Q: The target is a DUF4237 domain-containing protein from Clostridium, and the binder is an antibody Fv.

Target: MDLTKGNRPIKPLRVGEVIDRFGRETGNYVSLKYPTVTYEERALPYVKNPNAYHQYEIIKPILGVEYGEIAEAFGQCGGGIQYILPKSLKYYLENGYIREIFN

Starting design: VH: EVQLVESGGGLVQPGGSLRLSCAASGFTISNYVIHWVRKAPGKGLEWVARIEPSFGDTRYADSVKGRFTISADTSKNTAYLQMNSLRAEDTAVYYCSRSEPDNPFVLDYWGQGTLVTVSS VL: DIQMTQSPSSLSASVGDRVTITCRASQDDVGEVAWYQEKPGKAPKLLIYSTDILESGVPSRFSGSRSGTDFTLTISSLQPEDFATYYCQQLDLYSYTFGQGTKVEIK

Computed backbone of the complex, before any changes:
Amino acid sequence: MDLTKGNRPIKPLRVGEVIDRFGRETGNYVSLKYPTVTYEERALPYVKNPNAYHQYEIIKPILGVEYGEIAEAFGQCGGGIQYILPKSLKYYLENGYIREIFN
Amino acid sequence: EVQLVESGGGLVQPGGSLRLSCAASGFTISNYVIHWVRKAPGKGLEWVARIEPSFGDTRYADSVKGRFTISADTSKNTAYLQMNSLRAEDTAVYYCSRSEPDNPFVLDYWGQGTLVTVSS
Amino acid sequence: DIQMTQSPSSLSASVGDRVTITCRASQDDVGEVAWYQEKPGKAPKLLIYSTDILESGVPSRFSGSRSGTDFTLTISSLQPEDFATYYCQQLDLYSYTFGQGTKVEIK
């Protein structure tokens, strides 16, 4: 297991991009829906829960977003790209930066 | 039962070093973010450092960068704070705490703290 | 960095009083906050996260709210176990700042 990943690059999320996550909107970790990142590639510590899946469209640019390759962890393979928002999804929802998409 | 137990505090002279330990039980530290937060006499809480043990990502407050190193030994379920070049203003009770990875700023469990005194 | 300034620094109150503590952010792009309770000789305890979400096991007399850059912790009817120091904390990737604390004392 690679425990030494650090110093992540920063990029903005642009209007029209779609982000998703398995977890509550009080969190900060997301993936880009296109390309798709599987639950196993995210290497998240919680058990897979399909009812916790949420997706959001970017309405206003979000600056200062860190990103990096997900390390292998928790019996999951890793390898996808994780994006870390400076603030929680709740903040960005409440302030009109993102809106939830329902299928 | 989730517990975090700090140890390693004590009296040290300015310029000296100490290593604090945070032994976790009731959860596996590689599944969480581990933090150090301190409270100096007569002052409020100050966040010091964090580590995500499974990803190796570390962050430090500007006041301690270059002097303190946070680390973890997942086989011992223990996090550490190596404190070098200690100064009088580092005198504080040091708490370790945890947060969930997907909510890494919310400190949901705290240890009892260990006192570090930096004095001649 | 966004600074969090709590007011008042201390207050005296009686059991049964409604108590309000304010945490003000220095910039209008502040995110969510958490609130912690600290009692002498004990570790801080999480009360509220994401501004208004009550942590499991915390009594419903505690609540959180926001108006612009002002975040408020309210205790609707103060109980003897609520005499403590309360801290707000900014929830932001680039800033882990706490307010300076508000001490709630027996009148």

What does the site look like?

A: It is mostly loops and strands. VH E52 forms a salt bridge with target R8, and VH D102 with target R21. VL D92 pairs with target K87, and VL E32 and D52 with target K90. VL L93 and Y94 lie against target P86 and its neighbors. Numbering runs sequentially along each chain. Every structure here, and every verdict on whether binding rises, falls or holds, is computed rather than measured.

Q: The first step changes D to L at VH position 57, T to I at VL 51 and Y to D at VL 94. D57 grazes target K5 through R8 and T51 grazes target K90, while Y94 rests on target G64, E66 and P86. Good or bad for binding?

A: Very bad, by prediction, with no reliable pose. An aspartate replacing the ring may be repelled by target E66, but any of the changes could contribute.

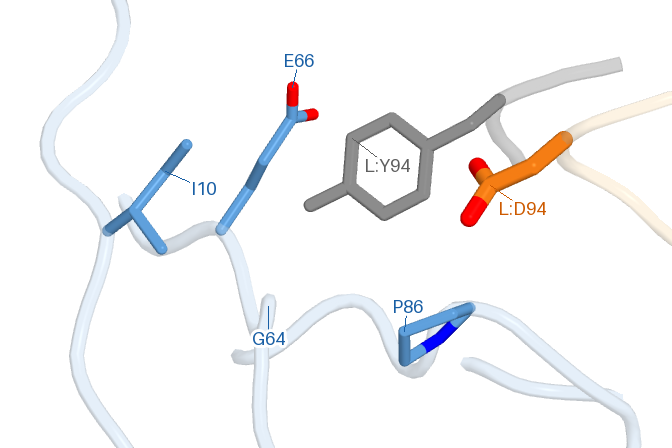
VL Y94D near target G64, E66 and P86, with the old side chain gray, the new one orange and target residues blue. Dashes in these pictures mark polar contacts in a single prediction; the text follows the consensus of the predictions, so the two can differ.

Q: Take S to N at VH 54 and D to A at VH 102. S54 skims target A71; D102 has its salt bridge and a backbone hydrogen bond to target N28. Is this an improvement over the best design so far?

A: No, it is a large predicted step backward, and the pose is uncertain. Alanine cannot pair with target R21, though N54 may share the blame.

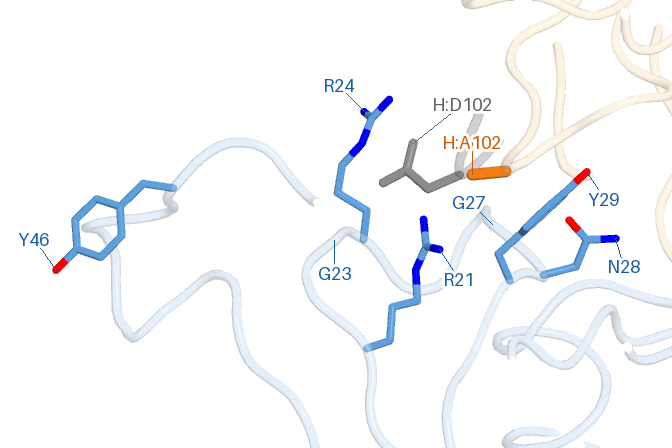
VH D102A near target R21, N28 and Y29.

Q: Would D to S at VH 57, on its own beside the target's K5 to R8 stretch, hurt the binder's grip?

A: No, binding is expected to hold steady. Serine brushes much the same stretch, so the charge seems dispensable here. The starting design stays.

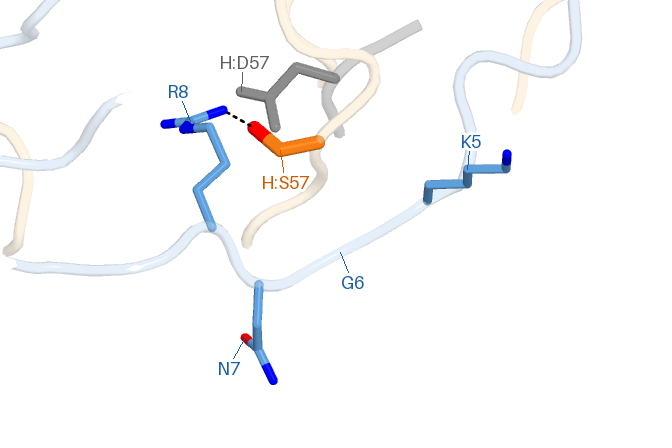
VH D57S beside target K5 through R8.

Q: What about P to I at VH 101, lightly touching target Y29, with V to I at VL 30, lightly touching target K87 and Y91? Good or bad?

A: Neither, in the model. Both isoleucines keep those faint contacts, and gains elsewhere come with losses.

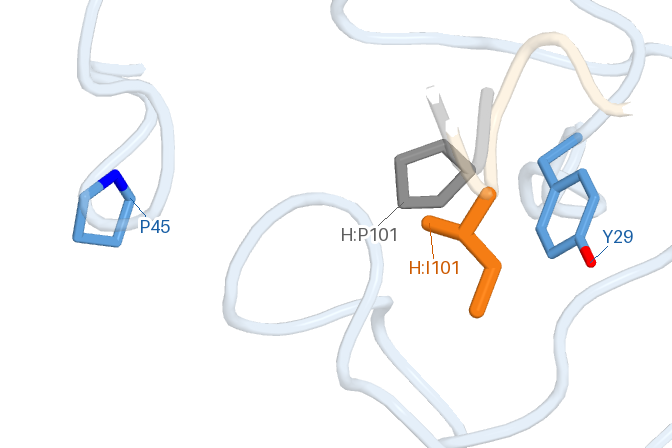
VH P101I near target Y29 and P45.

Q: Now L to F at VL 93 and Y to L at VL 94. L93 nestles against target E66, I84 and P86, and Y94 hydrogen-bonds to the target's G64 backbone. An improvement?

A: No, predicted binding drops, and no dependable pose emerges. Both replacements are hydrophobic, so this patch may need particular shapes, or the tyrosine hydroxyl.

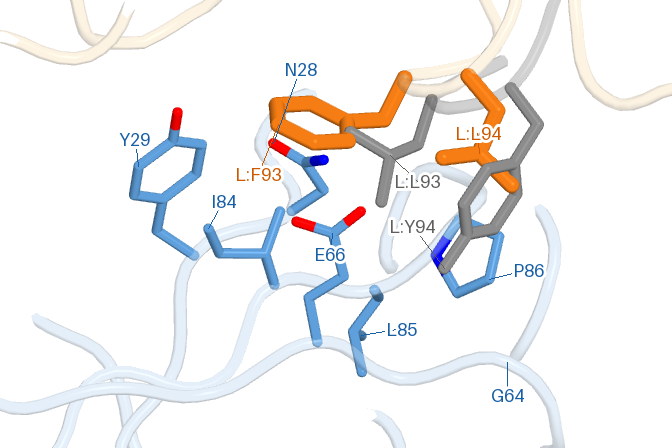
VL L93F and Y94L near target E66, I84 and P86.

Q: In VH, take F to E at 55, E to Y at 100 and D to W at 102. F55 grazes target K5, R8, I70 and A71, E100 grazes target R24, and D102 pairs with target R21. Would that hurt?

A: Yes, modelled binding weakens sharply, leaving the pose unresolved. Tryptophan may crowd the space by target R21, but its effect is not isolated.

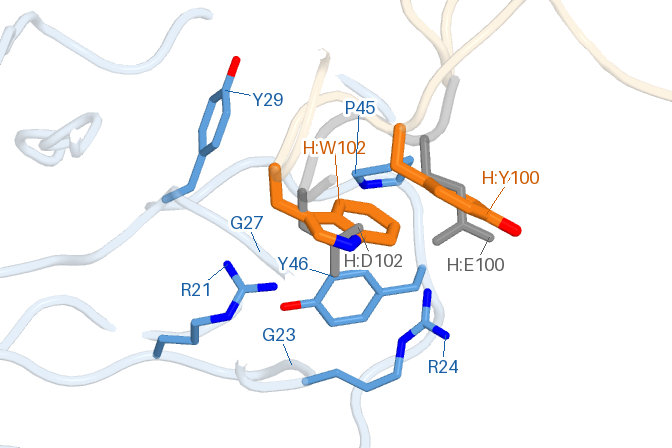
VH D102W and E100Y laid onto the earlier pose, near target R21, R24 and Y29.

Q: Consider D to N at VH 57, near target R8, with S to L at VL 50. S50 sits against target T26 and bonds through its backbone to target K90. Good or bad?

A: Bad, the prediction says, and the docking is uncertain. Since serine is tolerated at VH 57, a bulky leucine in the polar spot at VL 50 is the likelier suspect.

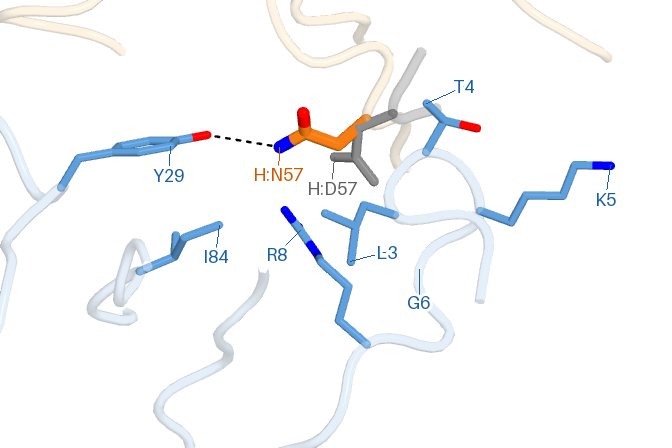
VH D57N near target K5, G6 and R8.

Q: Try D to E at VH 102, F to L at VH 105 and S to D at VL 50. The old residues contact target R21, N28 and T26, respectively. An improvement?

A: No, it is computed to be on par. E102 keeps the backbone bond to target N28 but loses the salt bridge, and L105 loses steady contact. D50 lies against target T26 and K90 and hydrogen-bonds to S88, perhaps compensating. The bridge to target R21 seems not to be essential.

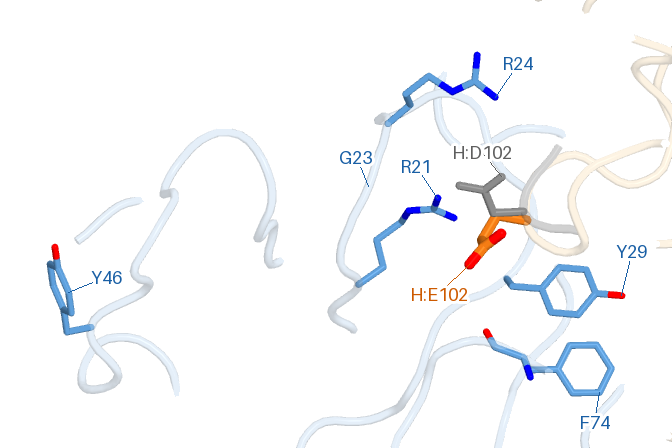
VH D102E near target R21, R24 and Y29.

Q: Would D to E at VH 57, N to K at VH 103 and D to G at VL 92 hurt? D57 skims target K5 through R8, N103 skims target R24, T26 and G27, and D92 pairs with target K87.

A: Yes, predicted binding falls steeply, with no trustworthy pose. Removing an acid and adding a lysine plausibly both suit this basic surface poorly.

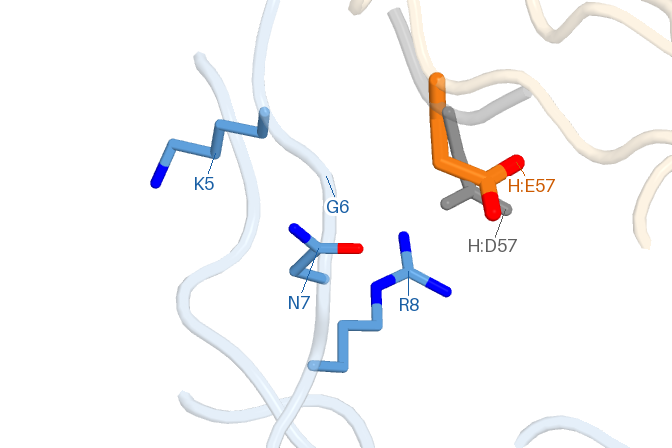
VH D57E laid onto the earlier pose, beside target K5 through R8.

Q: Take N to D at VH 31, which rests on target F74, and D to Y at VL 52, which pairs with target K90. Good or bad?

A: Neither, as modelled. D31 shifts to target P45 and Y52 makes no lasting contact. Both salt bridges to target K90 disappear, including that of VL E32, while VH F55 and D102 gain contacts that may offset them.

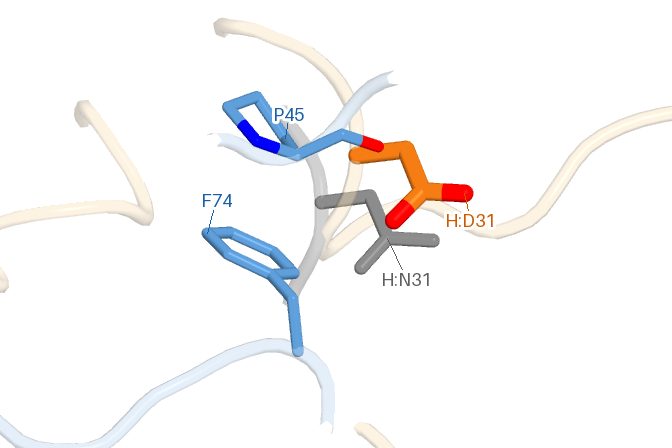
VH N31D near target P45 and F74.

Q: Still on the starting design, change E to R at VL 32. The glutamate pairs with target K90 but also lies near the like-charged target E94. An improvement?

A: No, this change alone is a large predicted step backward, with no settled pose. Losing the salt bridge was tolerated a step ago, so the likelier problem is a long, positive side chain beside target K90.

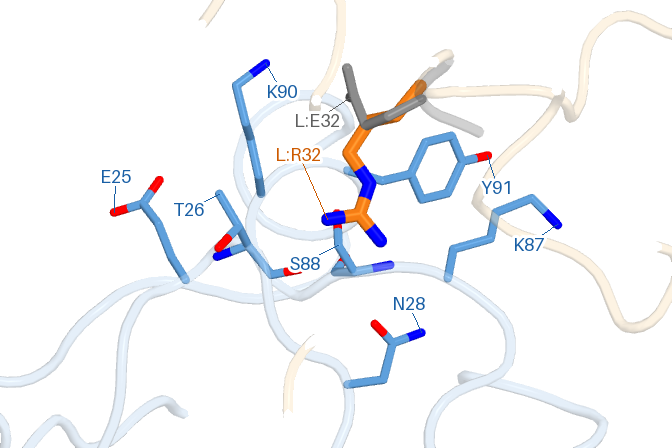
VL E32R laid onto the earlier pose, near target K87, S88 and K90.

Q: Would T to H at VH 58 with I to E at VL 53 hurt? T58 has no steady contact, and I53 only grazes target T26.

A: No, it is expected to improve binding, and becomes the best design so far. E53 forms a salt bridge with target R24, H58 brushes target G6 and N7, and VH F55 settles on target G68. The new charge pair is a plausible reason, though neither change is tested alone.

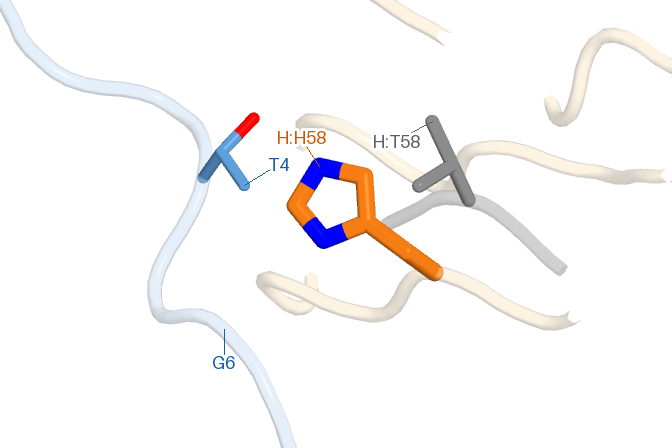
VH T58H near target T4 and G6.

Q: On that design, change V to A at VL 30, at the fringe of target K87 and Y91. Good or bad?

A: Neither, by prediction, so it is not kept. Alanine still skims target K87. With isoleucine also tolerated, size seems to matter little here.

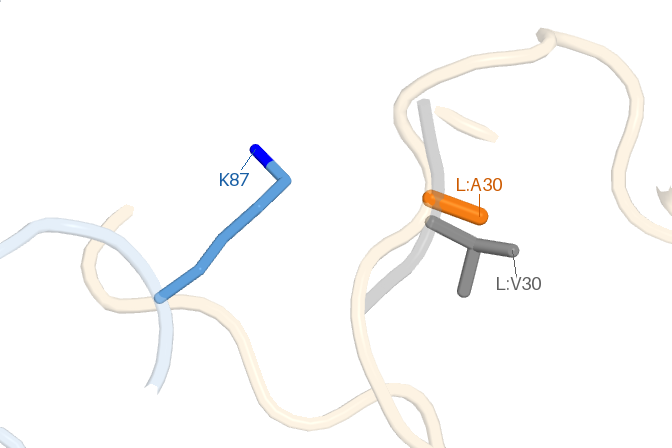
VL V30A near target K87.

Q: In VL, take E to D at 32 and D to Q at 92, the partners of target K90 and K87. An improvement?

A: No, computed binding is much weaker, and the pose is unreliable. One acid is shortened and the other neutralized, which may loosen the hold on both lysines at once.

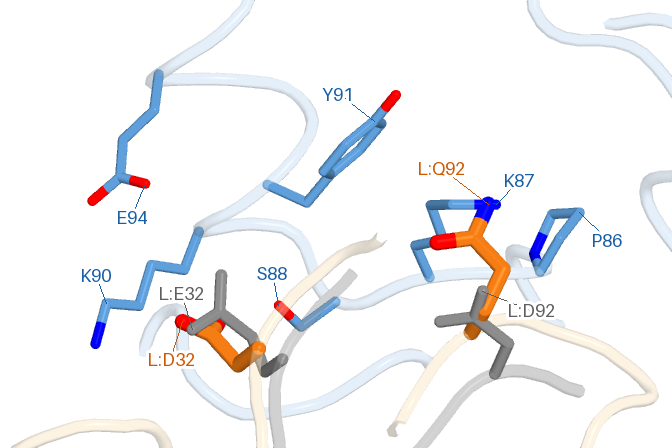
VL E32D and D92Q laid onto the earlier pose, near target K87 and K90.

Q: Would N to G at VH 103 hurt? The asparagine just reaches target T26 and G27.

A: No, predicted binding improves, and this is now the best design so far. Glycine lies lightly along target R21 and T26 through Y29. VH D102 now rests on target Y29 in place of P101 and P104, and VH F55 moves to target A71. Dropping the side chain probably lets the loop settle into a better fit.

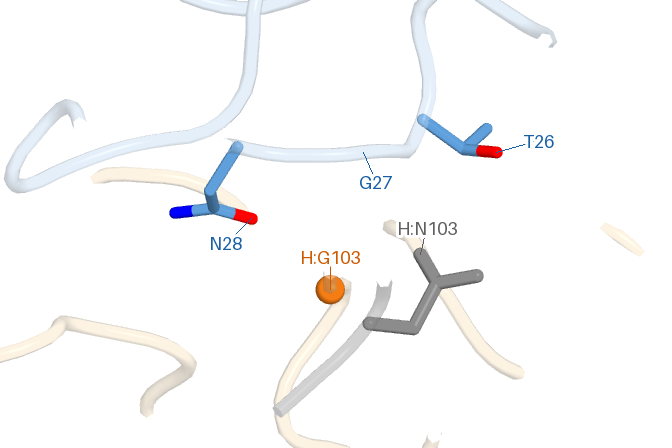
VH N103G beside target T26, G27 and N28.

Q: In VH, change R to I at 50, E to Q at 52 and D to Q at 57. R50 sits near the like-charged target R8. E52 and, in this design, D57 form salt bridges with that arginine, and E52 also bonds to target Y29. Good or bad?

A: Very bad in the model, which cannot place the binder reliably. Losing both acids around target R8 probably outweighs any relief from repulsion.

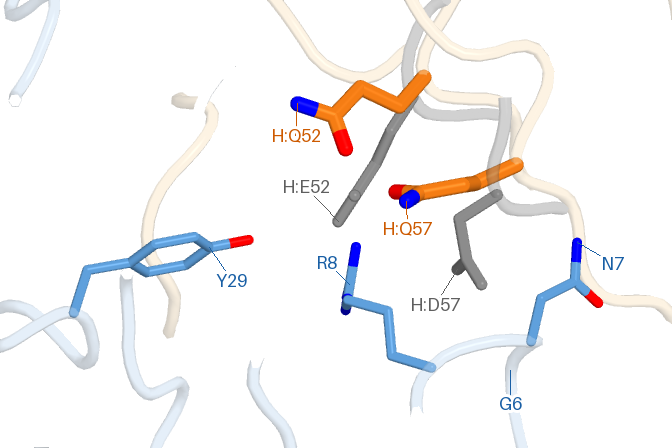
VH D57Q and E52Q laid onto the earlier pose, near target R8 and Y29.

Q: Again in VH, take F to M at 55, S to G at 99 and P to L at 101. F55 lies on target I70 and A71, S99 has no steady contact, and P101 lies on target P45 and F74. An improvement?

A: Yes, a large predicted improvement, and it is kept. M55 presses against target R8 and I84, L101 stays on target F74, and G99 still makes no steady contact. VH D102 gains hydrogen bonds to the target's N28 and Y29 backbone. Flexible methionine may fit better, and the other changes may free the loop, but the credit cannot be divided.

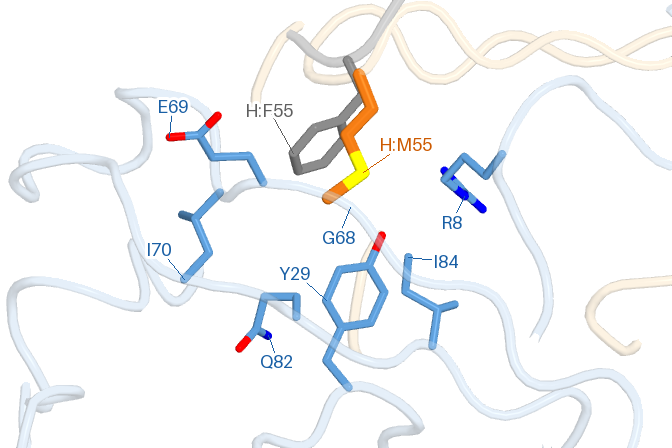
VH F55M near target R8, I70 and I84.

Q: Which design is best overall?

A: That one, with a confidently modelled interface and much stronger predicted binding than the start. It carries VH M55, H58, G99, L101 and G103, plus VL E53, although the salt bridge from E53 is no longer evident.

Final design: VH: EVQLVESGGGLVQPGGSLRLSCAASGFTISNYVIHWVRKAPGKGLEWVARIEPSMGDHRYADSVKGRFTISADTSKNTAYLQMNSLRAEDTAVYYCSRGELDGPFVLDYWGQGTLVTVSS VL: DIQMTQSPSSLSASVGDRVTITCRASQDDVGEVAWYQEKPGKAPKLLIYSTDELESGVPSRFSGSRSGTDFTLTISSLQPEDFATYYCQQLDLYSYTFGQGTKVEIK

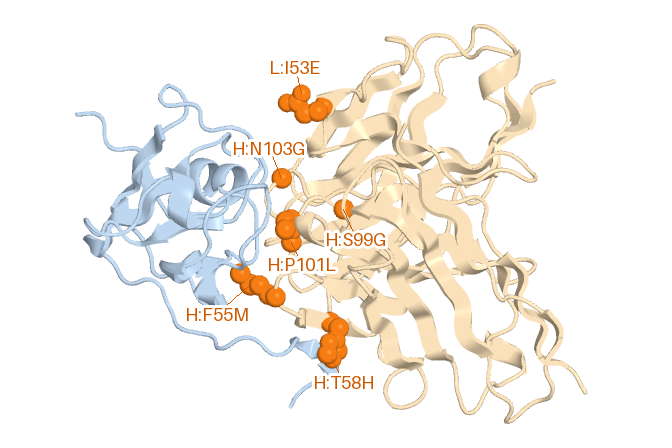
The whole final complex, target pale blue and binder pale orange, with side chains that differ from the start as orange spheres.

Q: So what does this target want from a binder?

A: The predictions favor acids facing its basic residues: VH E52 at target R8, VH D102 at target R21 and the nearby backbone, and VL D92 at target K87. Individual salt bridges can be spared, but arginine at VL 32, beside target K90, is strongly disfavored.

They also favor VL L93 and Y94 around target P86, and glycine at VH 103 against the target's T26 to Y29 stretch. Methionine at VH 55, glycine at VH 99 and leucine at VH 101 are supported as a set. On evidence from combined changes only, avoid stripping the acids around target R8 or K87, replacing VL Y94, or putting large hydrophobic side chains at VH 102 or VL 50.